A surface that mixes charged side chains, amides and scattered hydrophobic groups poses an awkward problem: a binder must cover the nonpolar parts while compensating the polar ones for the water it displaces. The target here, a DUF5618 family protein from a Cyclobacteriaceae bacterium, presented such a site, mostly on helices. Its partner was a minibinder of 65 residues.

Target sequence: MSTKEREGRYREAVRYLQNAGSILHDKAGKKDNRYLDEKYVRMACGTAYNGTLLALDTYLELKGKPIRKPRTGRVDVSDYRKNLSLVDKKLLNEFNTTYNILHLAGYYDGETKASVIRAGMESAIEIVNKIKPAGLEGLQLEQ

Starting binder sequence: MDKELEEYLKKLRKEDPGFGAENDPQYKAFMDVVNSPKYKELKAKAESVVELMRLIFEYMSEQAQ

This is the structural model for those sequences.
Amino acid sequence: MSTKEREGRYREAVRYLQNAGSILHDKAGKKDNRYLDEKYVRMACGTAYNGTLLALDTYLELKGKPIRKPRTGRVDVSDYRKNLSLVDKKLLNEFNTTYNILHLAGYYDGETKASVIRAGMESAIEIVNKIKPAGLEGLQLEQ
Amino acid sequence: MDKELEEYLKKLRKEDPGFGAENDPQYKAFMDVVNSPKYKELKAKAESVVELMRLIFEYMSEQAQ
């Protein structure tokens, strides 16, 4: 993968995270510590999680630990955990939080507690910001 | 082991069968926290099993330095 292709995929990952934030802010509705529309919470969490994986694909490829993609397109989370454990254990622990909150609690279970969802979004944003390729320093996700 | 945590781990393994696979160093580190005196403190802070999992991973990250 060329440097330009990698940068393009990273920019797409940033757009996923921005879109997820917009869905939560503009469509889900919120009262007190609860989102009102579970459908949009599921959508935002799935979008943010997939954006995080896209960014990690570029990072792990650069680190010589690329993720193998089966022809079905299904993602095996254990491959991400394994390759992250070989590269950066702190990043692995942030990824585990992202997976458990955004993929399991948010996307699959429809968790609506806003403080929980925010913690997952913050974890994903921290990962994506931390693995930003050289030359893209101006591209920053806000928490 | 805490029954709530045990049930959550069972659910997690359905979605990620590799979690807790034999000789998984991450699972060993996770269980070291669960079996330590620190676990009671983290459990008391957590409002749900999802938050407990986050606190455990956060603590593991602090210990990885």

In the starting model, the binder's first helix placed Y8, K11 and E15 against target residues N100, D109 and L104, respectively. From the binder's loops, D16 and E47 formed salt bridges with target R81 and K113. The fourth helix laid V50, R54, F57 and S61 along the target from A105 to N93.

All structures and outcomes here were computational predictions, and none was confirmed by experiment. Each trial applied one or more swaps to the working design, the best-ranked sequence up to that point, and only a variant that ranked better replaced it.

Trial 1 made the swap Q26F in the binder's second helix, and the variant ranked far worse. Glutamine had rested against target L92, whereas with phenylalanine the binder could not be placed reliably. A leucine neighbor might seem to invite an aromatic ring, but the position may have needed something smaller or more polar.

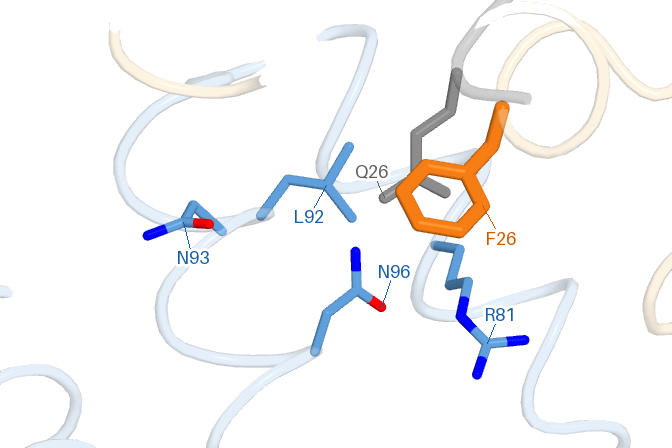
Binder swap Q26F is shown with the old side chain in gray, the new one in orange, and target R81, L92, N93 and N96 in blue. The close-ups each come from a single predicted structure, whose polar contacts are dashed; the text counts only contacts that most of the models share.

In trial 2, F19W in the loop after the first helix increased predicted affinity. Phenylalanine had only grazed target R81, while tryptophan packed against it, plausibly because the broad, electron-rich indole suits an arginine side chain. Elsewhere, binder V50 gained contact with target I101, and target N93 gained packing from F57 and a hydrogen bond from S61, although binder Y8 lost its hydrogen bond to target N100. F19W was carried forward.

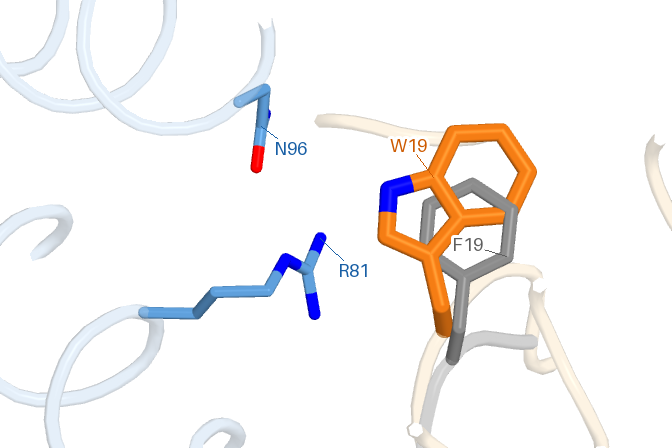
Binder swap F19W is shown with target R81 and N96.

With L12Q in the first helix, trial 3 gave weaker predicted binding. Leucine had made marginal contact with target N100, and glutamine lay against target L104. Binder Y8 recovered its hydrogen bond and E15 reached target Y108, but the bond from binder S61 to target N93 gave way to simple packing. The added contacts may not have repaid the loss of that bond and of leucine's hydrophobic character.

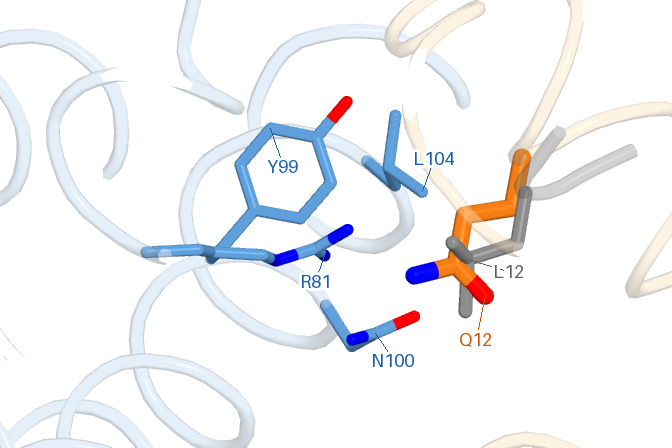
Binder swap L12Q appears among target R81, Y99, N100 and L104.

Trial 4 introduced M53N in the fourth helix and ranked far worse. Methionine had scarcely met target N100, yet its replacement left no dependable model of the complex. That slight contact did not explain the result. Asparagine is shorter, more polar and less suited to a helix, so it may have disturbed the binder's own structure.

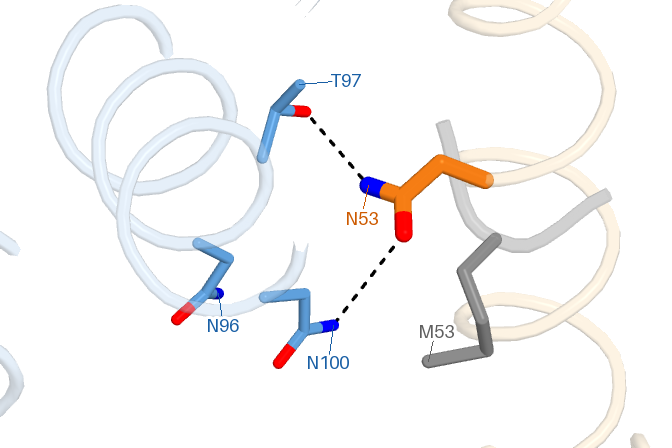
Binder swap M53N is drawn beside target N96, T97 and N100.

The loop swap G18E, in trial 5, was expected to reduce affinity. Glycine had no consistent partner, and glutamate found one in target S78. Binder Y8 again bonded to target N100, but R54 displaced V50 as the binder's contact with target I101, and S61 lost its hydrogen bond to target N93. Restricting a flexible glycine backbone may have altered how the whole binder sat.

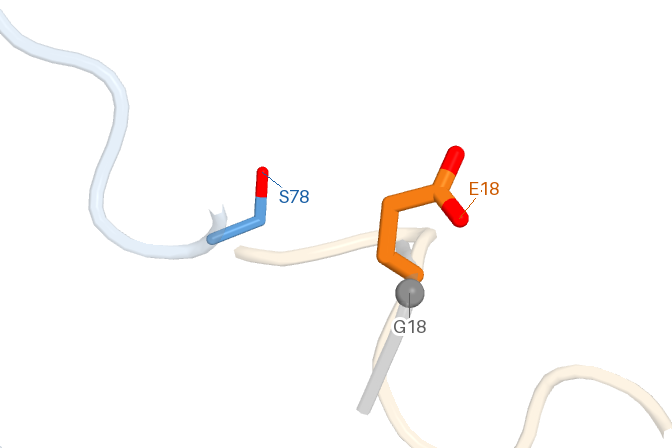
Binder swap G18E is shown with target S78.

Trial 6 tested F57I in the fourth helix, and predicted affinity decreased sharply. The phenyl ring had lain across target N93 and N96, and the isoleucine variant had no trustworthy bound arrangement. A branched aliphatic group preserves hydrophobicity, but it probably could not reproduce the flat face that the ring offered to these amides.

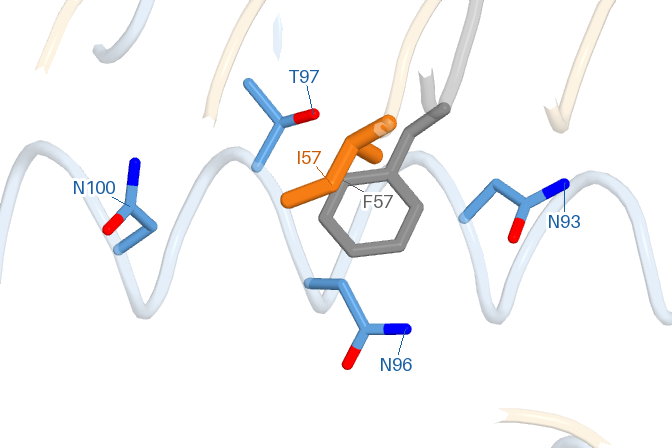
Binder swap F57I appears with target N93, N96, T97 and N100.

Trial 7 combined L12P and E51D, and the pair ranked far worse. Beforehand, binder L12 had brushed target N100, while E51 in the fourth helix formed a salt bridge with target K113 and touched target V116. Afterward the binder's placement was uncertain. Proline could have broken the first helix, and the shorter aspartate could have fallen short of the lysine, but the two effects could not be separated.

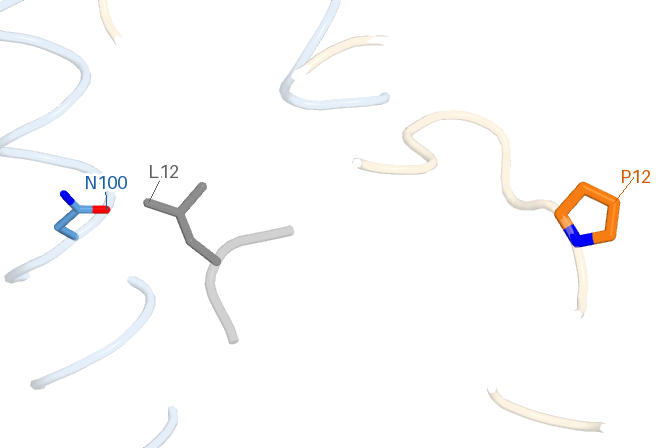
Binder swap L12P is shown near target N100, with the variant laid onto the earlier design's pose.

In trial 8, D16G made the modelled interaction much weaker. The loop aspartate had touched target V77 and paired with target R81, while also lying close to the like charge of target D76. With glycine, no convincing complex emerged. Any relief from repulsion was apparently outweighed by losing the salt bridge and packing, or by loosening the loop.

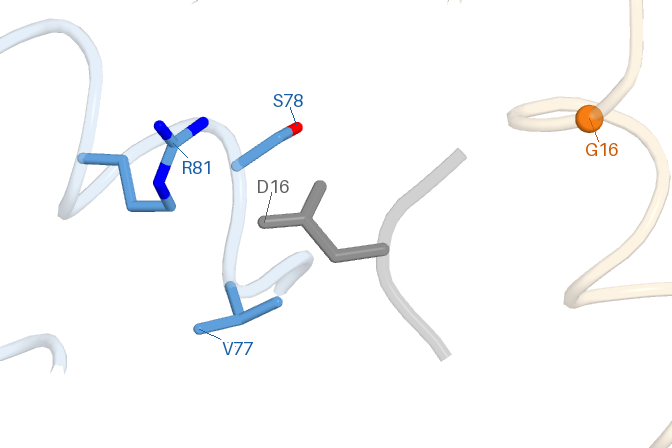
Binder swap D16G is overlaid on the earlier design's pose beside target V77, S78 and R81.

Predicted binding was also far weaker after S61D in trial 9. Serine in the fourth helix had hydrogen-bonded to target N93, whereas aspartate packed against target K90 and N93 without that bond. Binder F57 lost its contact with N93 too, although Y8 bonded to the backbone of target N100 and L12 reached target L104. The result suggested that a small, neutral hydroxyl fitted here better than a carboxylate, even beside a lysine.

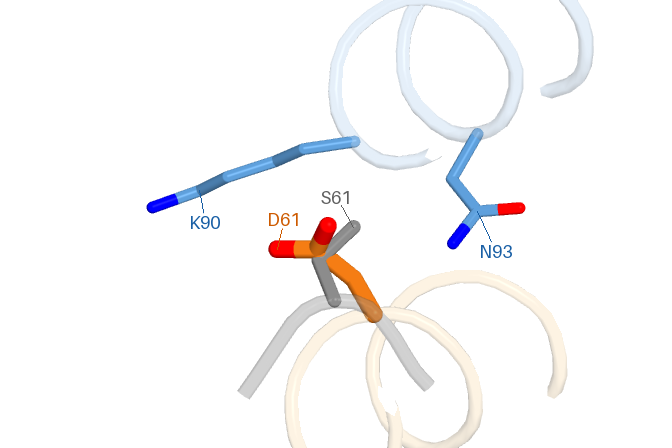
Binder swap S61D is drawn with target K90 and N93.

Trial 10 made the swap R54K in the fourth helix, which ranked worse. Both side chains lay against target T97 and A119, so the contacts offered no explanation. Since the charge was conserved, arginine's greater reach or flat guanidinium group may have mattered.

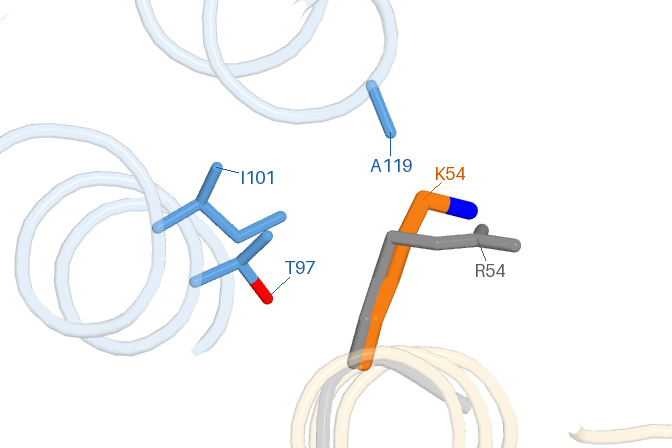
Binder swap R54K appears beside target T97, I101 and A119.

Together, E15I and V50I in trial 11 greatly decreased predicted affinity. At binder position 15, isoleucine kept the contact with target L104 and added Y108. At position 50, it gave up valine's contacts with target I101 and A105 and met V116 instead. Binder L12 gained contact with target L104, while S61 lost its hydrogen bond to target N93. Extra bulk at position 50 may have shifted the fourth helix, but neither swap was tested alone.

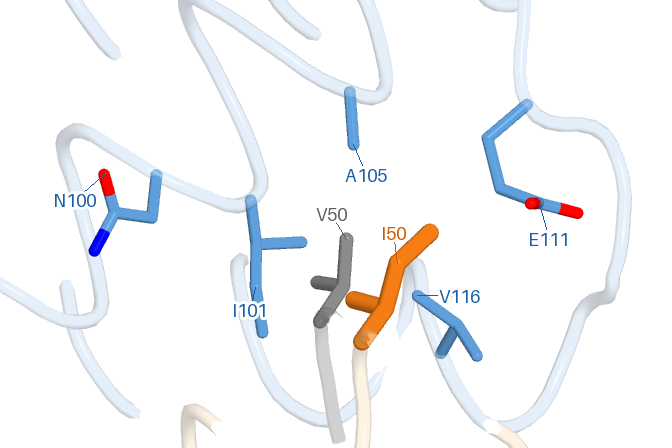
Binder swap V50I is shown among target N100, I101, A105, E111 and V116.

Trial 12 returned to the loop with W19K, and the modelled interaction became far weaker. Tryptophan had covered part of target R81, and the lysine variant could not be positioned with confidence. Lysine removed the ring and probably brought a positive charge near the arginine. Along with the advantage of tryptophan over phenylalanine, this pointed to a preference for a large aromatic surface.

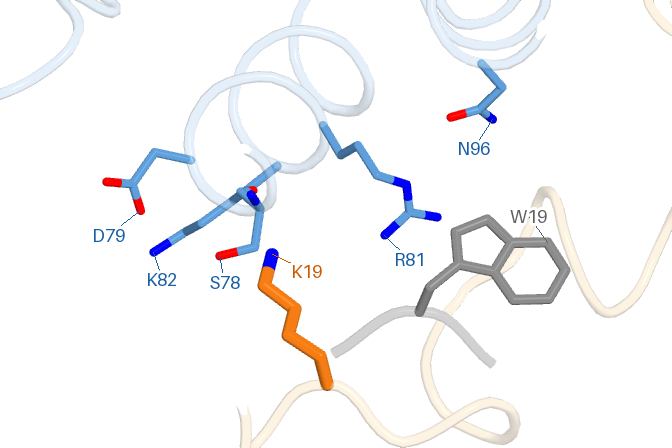
Binder swap W19K is superimposed on the earlier design's pose with target S78, D79, R81, K82 and N96.

F57M, the swap in trial 13, ranked far worse. The ring's packing against target N93 and N96 gave way to an unresolved binding mode. Flexible methionine thus fared much as branched isoleucine had, which supported the inference that shape or aromaticity mattered beyond hydrophobicity.

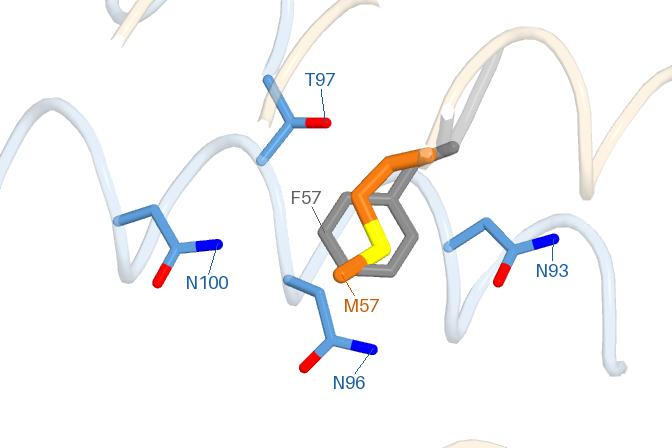
Binder swap F57M is drawn against target N93, N96, T97 and N100.

In trial 14, S61H was expected to reduce affinity substantially. Serine's hydrogen bond to target N93 had no identifiable replacement, because the variant's pose was unreliable. Histidine can form hydrogen bonds, but its ring may have been too large for the space between the helices.

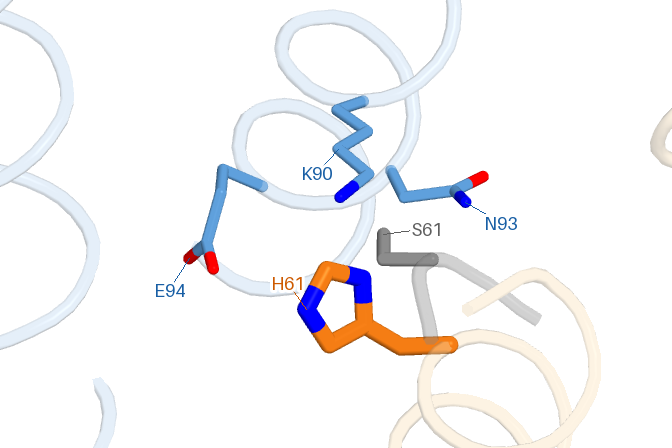
Binder swap S61H appears with target K90, N93 and E94.

Trial 15 paired F57L with S61D and gave much weaker predicted binding. The original residues had both engaged target N93, with F57 also covering target N96, and the double variant yielded no credible pose. S61D had already been strongly unfavorable alone, so this trial said little about leucine itself.

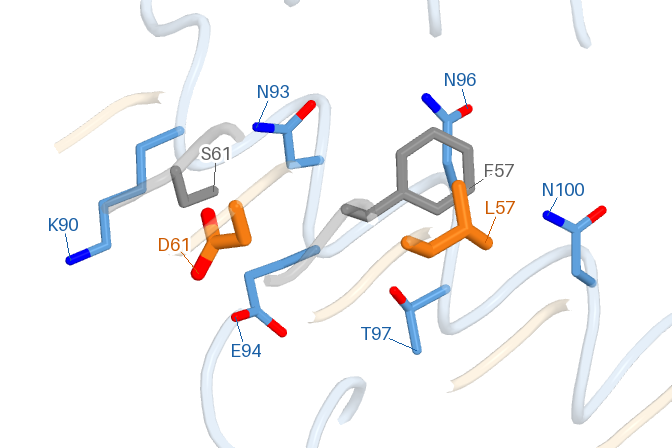
Binder swaps F57L and S61D are shown with target K90, N93, E94, N96, T97 and N100.

Trial 16 reversed a charge in the first helix with E15K, and predicted affinity increased greatly. Glutamate had contacted target L104, while lysine lay against both L104 and Y108. Its longer hydrocarbon stem probably suited these side chains, and its charge may have been more welcome near target D109, although no new salt bridge appeared. Reaching Y108 was no guarantee, since the variants in trials 3 and 11 had done so too. E15K joined F19W in the working design.

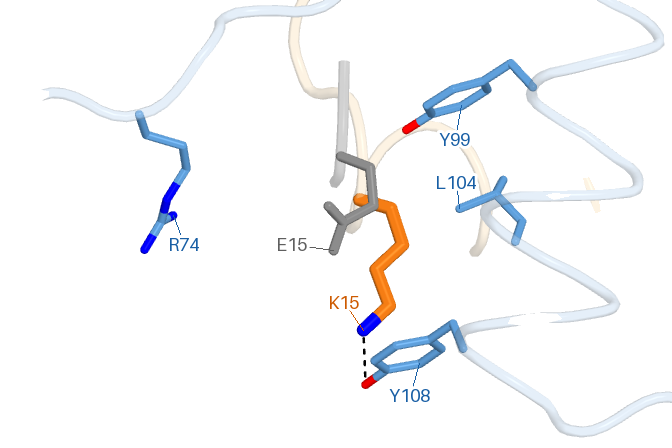
Binder swap E15K is drawn among target R74, Y99, L104 and Y108.

With Q26S and A64L in trial 17, the modelled interaction got stronger. In the working design, binder Q26 had touched target L92 and hydrogen-bonded to N93, whereas serine bonded to target N96. In the fourth helix, alanine had hardly reached target K90, while leucine packed against K89 and K90, presumably along their hydrocarbon stems. Binder P25 also settled against target S85 and L92, and Y8 regained its hydrogen bond to target N100. Both swaps were kept, though neither could be credited separately.

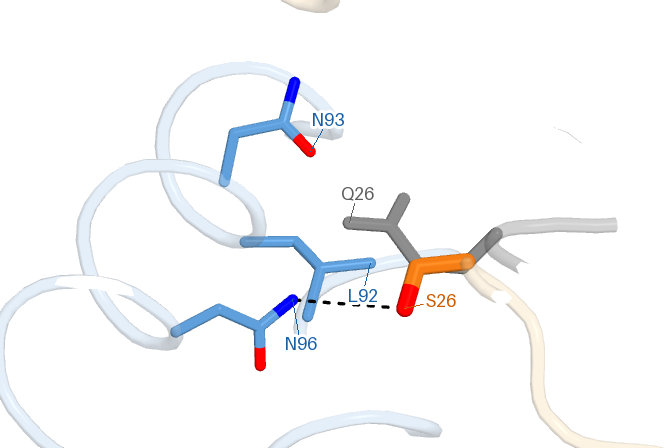
Binder swap Q26S is shown beside target L92, N93 and N96.

The best design overall carried E15K, F19W, Q26S and A64L. It ranked far better than the starting binder, and its interface was predicted with confidence.

Final binder sequence: MDKELEEYLKKLRKKDPGWGAENDPSYKAFMDVVNSPKYKELKAKAESVVELMRLIFEYMSEQLQ

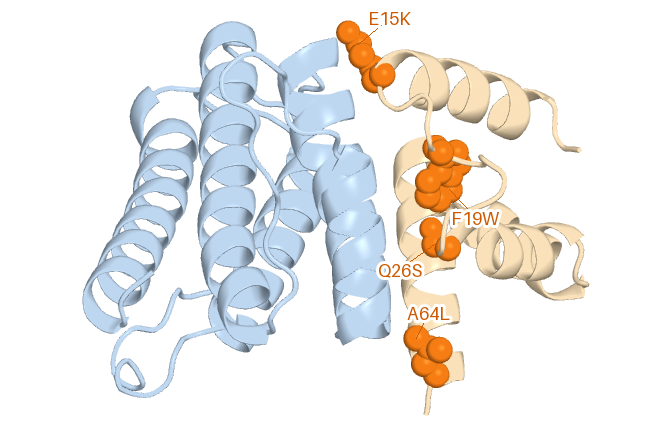
The whole final complex is shown with the target in pale blue, the binder in pale orange, and the side chains that differ from the start as orange spheres.

For this target, the predictions favored a fourth helix closely fitted to the site's amides, with phenylalanine at binder position 57 over target N93 and N96 and a small serine at 61 bonded to N93. They preferred methionine to asparagine at 53 and arginine to lysine at 54. Around target R81, they favored an acidic residue at binder position 16, glycine at 18 and a broad aromatic ring at 19. At 15, they favored lysine lying against target L104 and Y108.

Serine at binder position 26 and leucine at 64 were supported only as a pair, and the case for keeping valine at 50 likewise rested on a double swap. Salt bridges from binder K11, D24 and E47 to target D109, R81 and K113, respectively, were present in the final model but went untested. The predictions argued against aliphatic replacements at 57, larger or charged groups at 61, lysine at 19, a bulky ring at 26, glutamine at 12 and removal of the acid at 16. An added contact did not by itself improve the ranking, and every favored variant had both the indole against target R81 and the serine hydrogen bond to target N93.